The target is bacterial diaminohydroxyphosphoribosylaminopyrimidine deaminase: MSHEAFMLLALAVSEQALPDCLPNPPVGCVIVRDGKVIATGYTHAPGLHHAEMDALSKVSGSLEDCDMYVTLEPCSFTGRTPSCARALVKRNIGRLFVSVIDPHPRNQGKGIDIVRKDVPRVEIGLCASEVSTFLTPYPG

The starting binder is a 116-residue nanobody (VHH): EVQLVESGGGLVQPGRSLTLSCAASGFTISDSLMGWYRQAPGKQRELVAAIFEENAIYADSVKGRFTISRDNAKNSIYLQMNSLRPEDTALYYCAARNKKRGRYYWGQGTQVTVSS

The two are predicted to dock like this:
């Protein structure tokens, strides 16, 4: 199973976010262990879970042997709960694959900066053309 | 030429089961993202389930009730729909995505109607 296949599954998951996620962008996330998807998540209505937190809520324990595929950069900002980027670090995600960097000024690479400090492997740009095309109508 | 032909739709009572089939030609399903989508009157088309190789994902509204599967020898995918509800009423489409081109290919759909 290629990394592209898992990112395309994450993109398919993200379709479920519409329309309730608006004005937030529709984001999809899958968590993979041993070549199997063990959890999925997508952006819920404003004030509810982001895709990463939705997926993380469905699995317990350390994720050091897991890959996460997310269509948009994890959020760096903290509200009533820790940011998605910090949550990924806290759960010890082994490898993170991000398709598109979030262009919004509140994030704009800051989520990547947080995860790169502690996540052993972070890859950016996987399926970026496909994901960017889907996200174009939803600038955030 | 890519073709997707759905079958197996019909009228069923709530709580019953139905199996949809989709036969693909013009490409090999084992190398493609395959899926089922549905569209109810007046609504947008929505994902039901998708499968790539050994991995399947499901919309929250159908998880635990519907199962997507594939048979590479017959170049076909299936959707087993259990515990059907009136809100599952829709035109069900088979879809394939070629990752090289990033476009979907669609069948013409098969109608599922859940009504007492």
């Amino acid at each position: 199973m290629s990394h592209e296949a898992f990112m395309l599954l994450a993109l398919a998951v993200s379709e479920q976010a519409l329309p309730d996620c608006l004005p937030n962008p529709p984001v999809g996330c899958v968590i993979v262990r041993d070549g199997k998807v063990i959890a999925t998540g997508y952006t819920h209505a404003p004030g509810l879970h982001h895709a990463e937190m939705d997926a993380l809520s469905k699995v317990s324990g350390s994720l050091e042997d897991c890959d996460m595929y997310v269509t948009l950069e994890p959020c760096s900002f903290t509200g009533r709960t820790p940011s998605c980027a910090r949550a990924l670090v806290k759960r010890n995600i082994g490898r993170l694959f991000v398709s598109v960097i979030d262009p919004h000024p509140r994030n704009q690479g800051k989520g990547i900066d947080i995860v790169r400090k502690d996540v052993p492997r972070v890859e950016i740009g996987l399926c970026a053309s496909e994901v960017s095309t889907f996200l174009t109508p939803y600038p955030g | 030429e890519v073709q997707l032909v759905e079958s197996g739709g019909g009228l069923v009572q709530p709580g019953r089961s139905l199996t949809l089939s989709c036969a693909a030609s013009g490409f090999t399903i084992s190398d493609s993202l395959m899926g089922w989508y549905r569209q109810a009157p007046g609504k947008q088309r929505e994902l039901v389930a998708a499968i790539f190789e050994e991995n399947a994902i499901y919309a929250d509204s159908v998880k635990g009730r519907f199962t997507i599967s594939r048979d590479n020898a017959k170049n076909s995918i299936y959707l087993q729909m259990n515990s059907l509800r009136p809100e599952d009423t829709a035109l069900y489409y088979c879809a394939a995505r070629n990752k090289k081109r990033g476009r979907y290919y669609w069948g013409q759909g098969t109608q599922v109607t859940v009504s007492s």

The site centers on the target's N-terminal helix, where Ala5, Leu8, Leu9, Ala12 and Val13 form a hydrophobic face, bordered by Glu15 and Gln16. The nanobody engages it with both CDR and framework residues. Numbering is sequential along each chain and follows no antibody scheme. All structures and binding effects described here are computed rather than measured.

## Variant 1: N55V/G102I/Y104L

Binder Asn55, in CDR2, contacts target Met1, Lys36 and Val37 and hydrogen-bonds to the backbone of Gly35 and Val37. In CDR3, Gly102 has no steady contact and Tyr104 grazes target Glu15.

The variant is predicted to bind worse than the start. The pose shifts, with Val55 meeting target Met1, Phe6 and Leu9, Ile102 reaching Thr133, and Leu104 still grazing Glu15. The lost hydrogen bonds may contribute, but the changes cannot be separated.

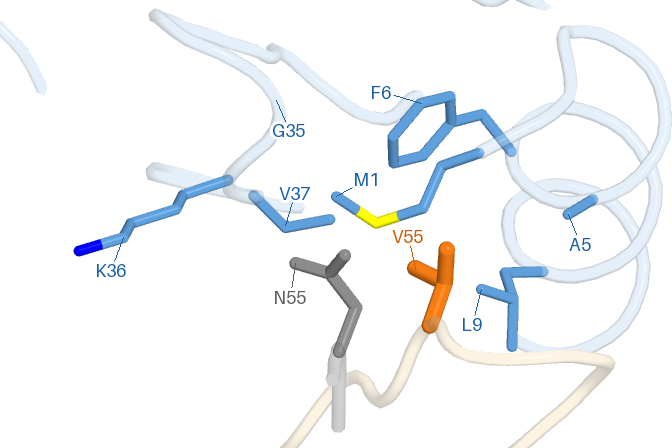
N55V, with the old side chain gray and the new one orange, beside target residues in blue, including Met1, Phe6 and Val37. These views use one predicted model apiece and draw its polar contacts as dashes; the text counts only contacts that most of the models share.

## Variant 2: F52I/E53D/Y104F

In CDR2, Phe52 rests against target Ala5 and Leu9, and Glu53 against Met1. Binder Tyr104 lies at the edge of target Glu15.

Predicted binding is weaker. The replacements keep those partners, but binder Leu33 loses target Leu9 and Asn55 loses Lys36. The combination may loosen the surrounding packing.

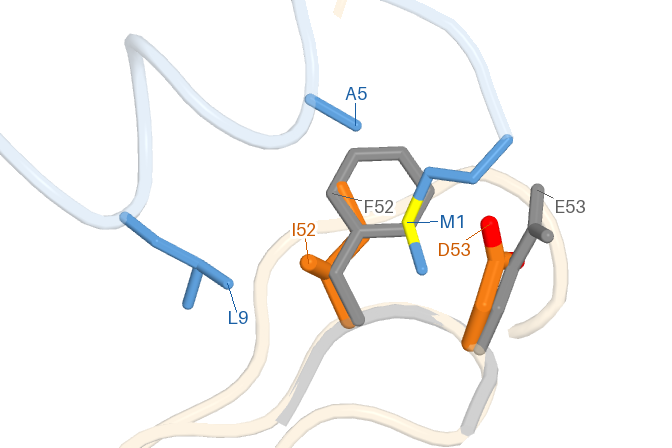
F52I and E53D beside target Met1, Ala5 and Leu9.

## Variant 3: A56M

Ala56, in CDR2, makes no lasting contact with the target.

Methionine is predicted to destabilize the complex. It finds no partner either, while binder Ile57 loses target Ala12 and framework Asp60 loses its hydrogen bond to target Tyr42. The cost is probably indirect, through a disturbed CDR2.

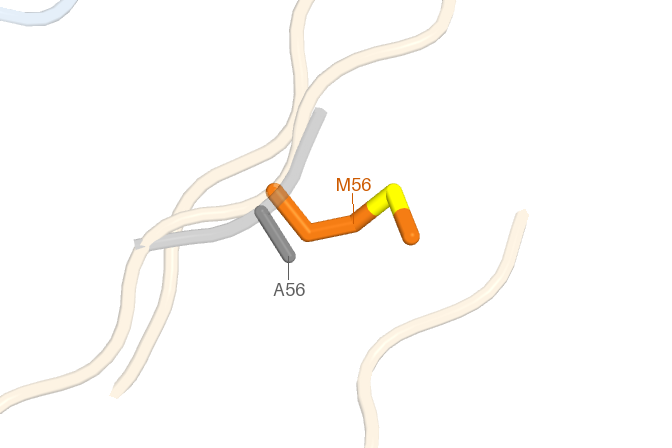
A56M, with no target residue close enough to draw.

## Variant 4: Y104K

Binder Tyr104, which only brushes target Glu15, now changes alone.

This variant is predicted to bind better and becomes the running best. Lys104 forms a salt bridge with Glu15, and framework Leu47 gains target Gln16, although binder Asp60 loses its backbone hydrogen bond there. A flexible, positive side chain likely suits the carboxylate better than an aromatic ring does.

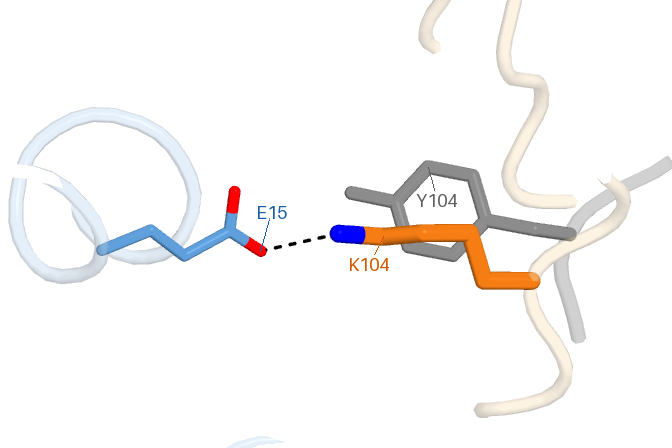
Y104K beside target Glu15.

## Variant 5: I57V

In the running best, CDR2's Ile57 sits against target Leu9, Ala12, Val13 and Thr40.

Valine is predicted to stabilize the complex, and I57V is carried forward with Y104K. One carbon smaller, it gives up Ala12 and keeps the other partners. It may fit this surface with less crowding.

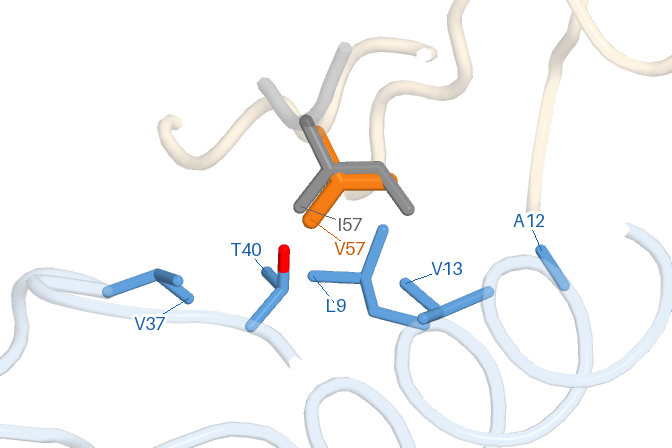
I57V among target Leu9, Ala12, Val13, Val37 and Thr40.

## Variant 6: A59W

Ala59, in CDR2, makes only glancing contact with target Gln16.

Predicted binding is weaker than for the running best. Trp59 does lie against Gln16, but covering a polar amide with a bulky ring may cost more in desolvation than it returns.

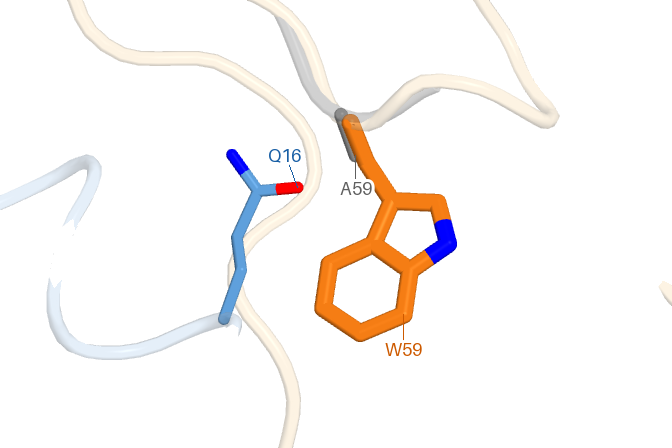
A59W beside target Gln16.

## Variant 7: N55Y

Binder Asn55 touches target Met1 and Val37 and hydrogen-bonds to the backbone of Gly35 and Val37.

The change is predicted to destabilize the complex. Tyr55 moves onto target Ala5 and Phe6, and binder Glu53 loses Met1. Binder Gln44 gains target Pro19 and Lys99 forms a salt bridge with Glu4, but here these gains apparently do not repay the lost hydrogen bonds.

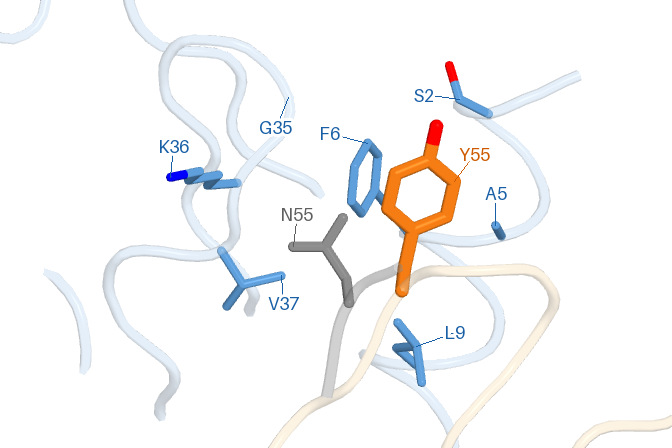
N55Y near target Ala5, Phe6, Gly35 and Val37.

## Variant 8: K99R

Lys99, in CDR3, skims target Ser2, Glu4 and Leu8.

Predicted binding is essentially unchanged, so the running best stands. Arg99 only brushes Ser2 and Glu4, so the swap seems to exchange one loosely engaged positive charge for another.

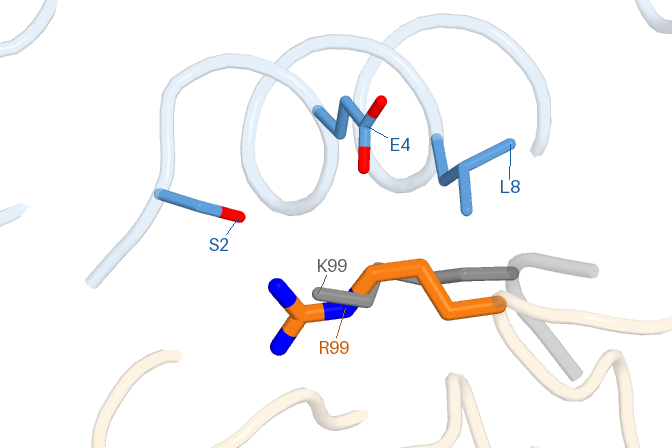
K99R near target Ser2, Glu4 and Leu8.

## Variant 9: L33I/K99R/K100A

Leu33, in CDR1, contacts target Leu8 and Leu9. In CDR3, Lys99 lightly touches the start of the target helix and Lys100 has no steady partner.

This combination is predicted to bind worse. Ile33 keeps only Leu8, Arg99 also settles against Leu8, and Ala100 remains unengaged. Losing the Leu9 contact or a positive charge could be responsible.

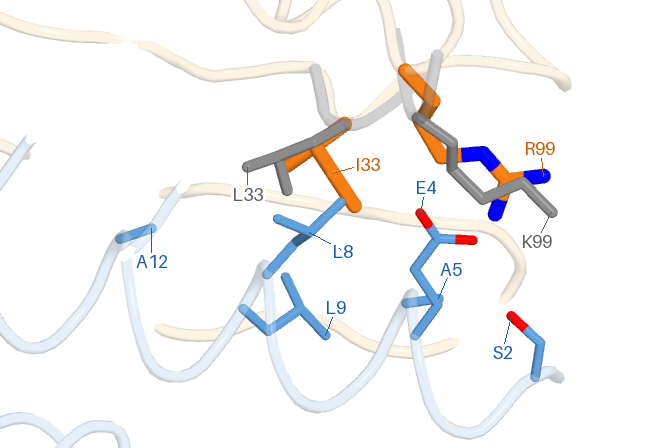
K99R and L33I near target Glu4, Leu8 and Leu9.

## Variant 10: F52A/N55Y/K99R

Binder Phe52 covers target Met1, Ala5 and Leu9, Asn55 holds the backbone of Gly35 and Val37, and Lys99 lies loosely near Glu4.

Predicted binding stays about level, and the changes are not kept. Ala52 still touches Ala5 and Leu9, and Tyr55 meets Ala5 and Phe6. Binder Arg99 and Asp60 form salt bridges with target Glu4 and Lys58, respectively, perhaps offsetting the lost ring and hydrogen bonds.

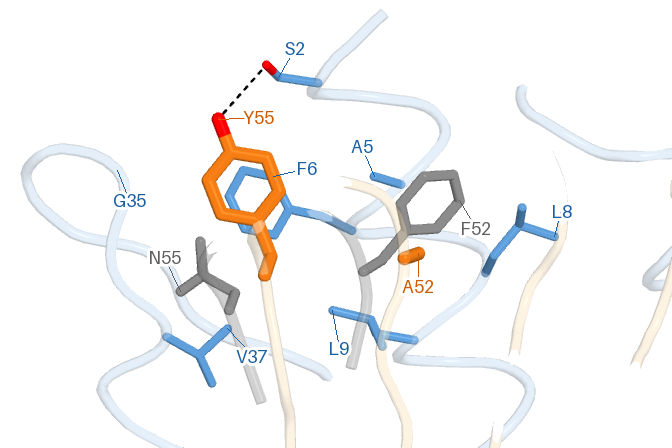
N55Y and F52A near target Ala5, Phe6, Leu9 and Val37.

## Variant 11: N55Y/A56M/Y58F

Within CDR2, Asn55 bonds to the target backbone, Ala56 has no steady partner, and Tyr58 grazes target Gln16.

The variant is predicted to bind worse. Tyr55 contacts target Ser2, Ala5 and Phe6, while Met56 and Phe58 hardly engage and binder Phe52 loses target Leu9. The added bulk may disrupt more packing than it creates.

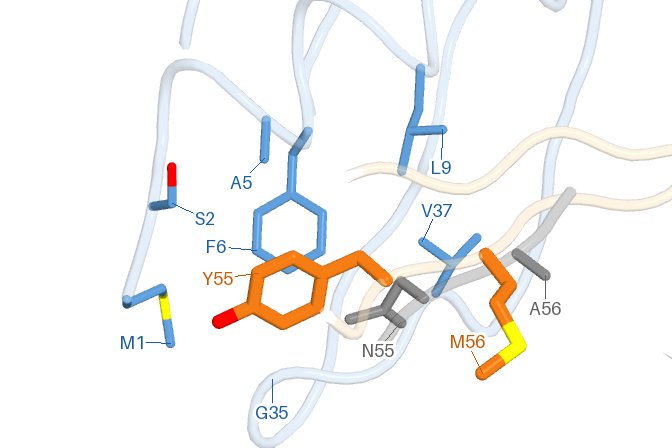
N55Y and A56M near target Ser2, Ala5, Phe6, Leu9 and Val37.

## Variant 12: K99T

Binder Lys99 has only faint contacts with target Ser2, Glu4 and Leu8.

Threonine leaves predicted binding about the same and is not retained. It rests against Leu8, and the result suggests that the charge at position 99 contributes little in this pose.

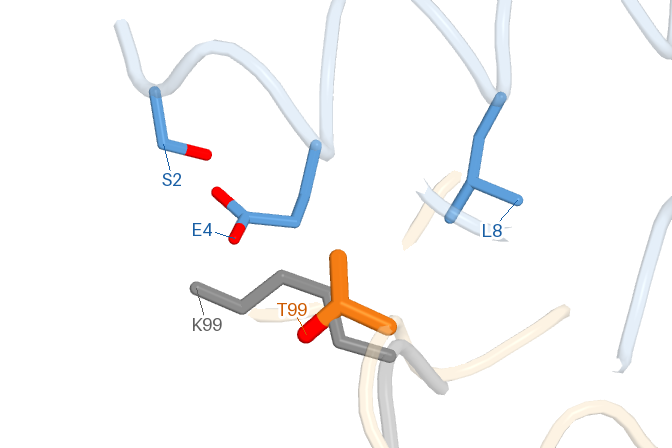
K99T near target Ser2, Glu4 and Leu8.

## Variant 13: V57L/R97K/K99D

Binder Val57 nestles against target Leu9, Val13 and Thr40. In CDR3, Arg97 contacts target Leu8 and Lys99 sits near Glu4.

Predicted binding is far weaker. Leu57 keeps the same partners, but Lys97 only grazes target Leu11, Asp99 has no steady contact, and binder Asn55 loses its hydrogen bonds to the target backbone. Crowding at 57, lost packing at 97 and repulsion between Asp99 and Glu4 are all plausible causes.

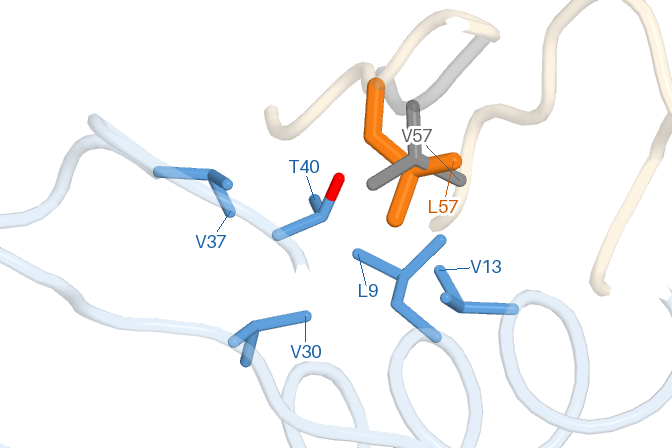
V57L among target Leu9, Val13, Val30, Val37 and Thr40.

## Variant 14: L33I/N55Y/K99R

Binder Leu33 touches target Leu8 and Leu9, Asn55 bonds to the backbone of Gly35 and Val37, and Lys99 skims Ser2, Glu4 and Leu8.

Together, the changes are predicted to stabilize the complex, giving a new running best. The pose shifts: Ile33 keeps Leu8, Tyr55 lies on target Ala5 and Phe6, and Arg99 contacts Leu8 while forming salt bridges with Glu4 and Glu130. Binder Leu47 and Val57 gain target Val13 and Val37, respectively.

Alone, N55Y weakens predicted binding and K99R is neutral, so the benefit appears to depend on the combination. The shifted pose may be what lets arginine reach both carboxylates.

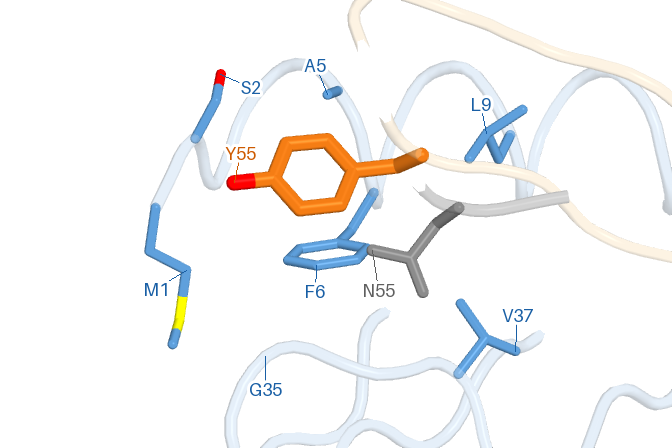
N55Y near target Ala5, Phe6, Gly35 and Val37.

## Variant 15: E53D

In the new running best, binder Glu53 hydrogen-bonds to target Ser2.

Predicted binding is about the same, and glutamate stays. The shorter Asp53 loses that bond and only brushes target Ala5, suggesting that the bond adds little.

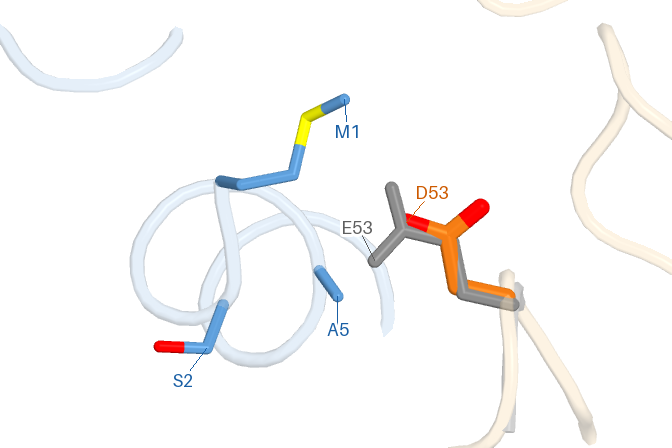
E53D near target Met1, Ser2 and Ala5.

## What this target wants

The overall best is variant 14, which carries L33I/N55Y/I57V/K99R/Y104K and is predicted to bind far better than the start, with a confidently modelled interface.

Its sequence is: EVQLVESGGGLVQPGRSLTLSCAASGFTISDSIMGWYRQAPGKQRELVAAIFEEYAVYADSVKGRFTISRDNAKNSIYLQMNSLRPEDTALYYCAARNRKRGRKYWGQGTQVTVSS

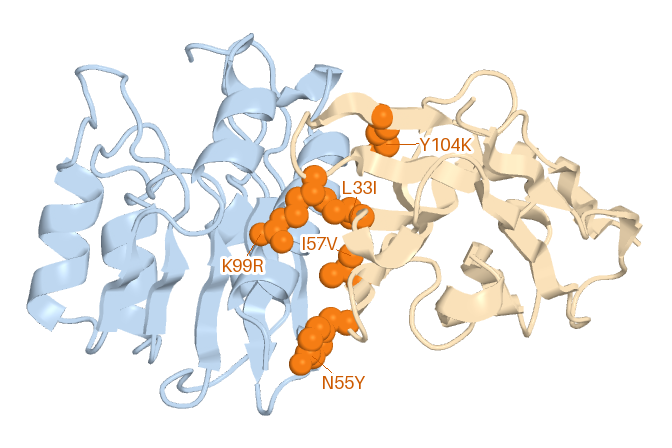
The final complex, with the target pale blue, the binder pale orange and the side chains that differ from the start as orange spheres.

The predictions favor a hydrophobic center with complementary charges around it. Binder Ile33, Leu47, Phe52 and Val57 cover the nonpolar face of the target helix, with compact valine preferred to isoleucine at 57.

At the rim, the clearest gain comes from lysine at binder position 104, which pairs with target Glu15 alongside a salt bridge from Arg97 and a hydrogen bond from Tyr37. Binder Arg99 pairs with target Glu4 and Glu130, and binder Asp60 with target Lys58. Tyrosine at 55 covers target Ala5 and Phe6, but improves predicted binding only in combination with Ile33 and Arg99. Position 53 tolerates either acidic residue.

The predictions argue against bulk at binder positions 56 and 59, and against giving up Asn55's hydrogen bonds without compensation. Less certainly, because the changes come together, they also disfavor leucine at 57, lysine at 97 and a negative charge at 99.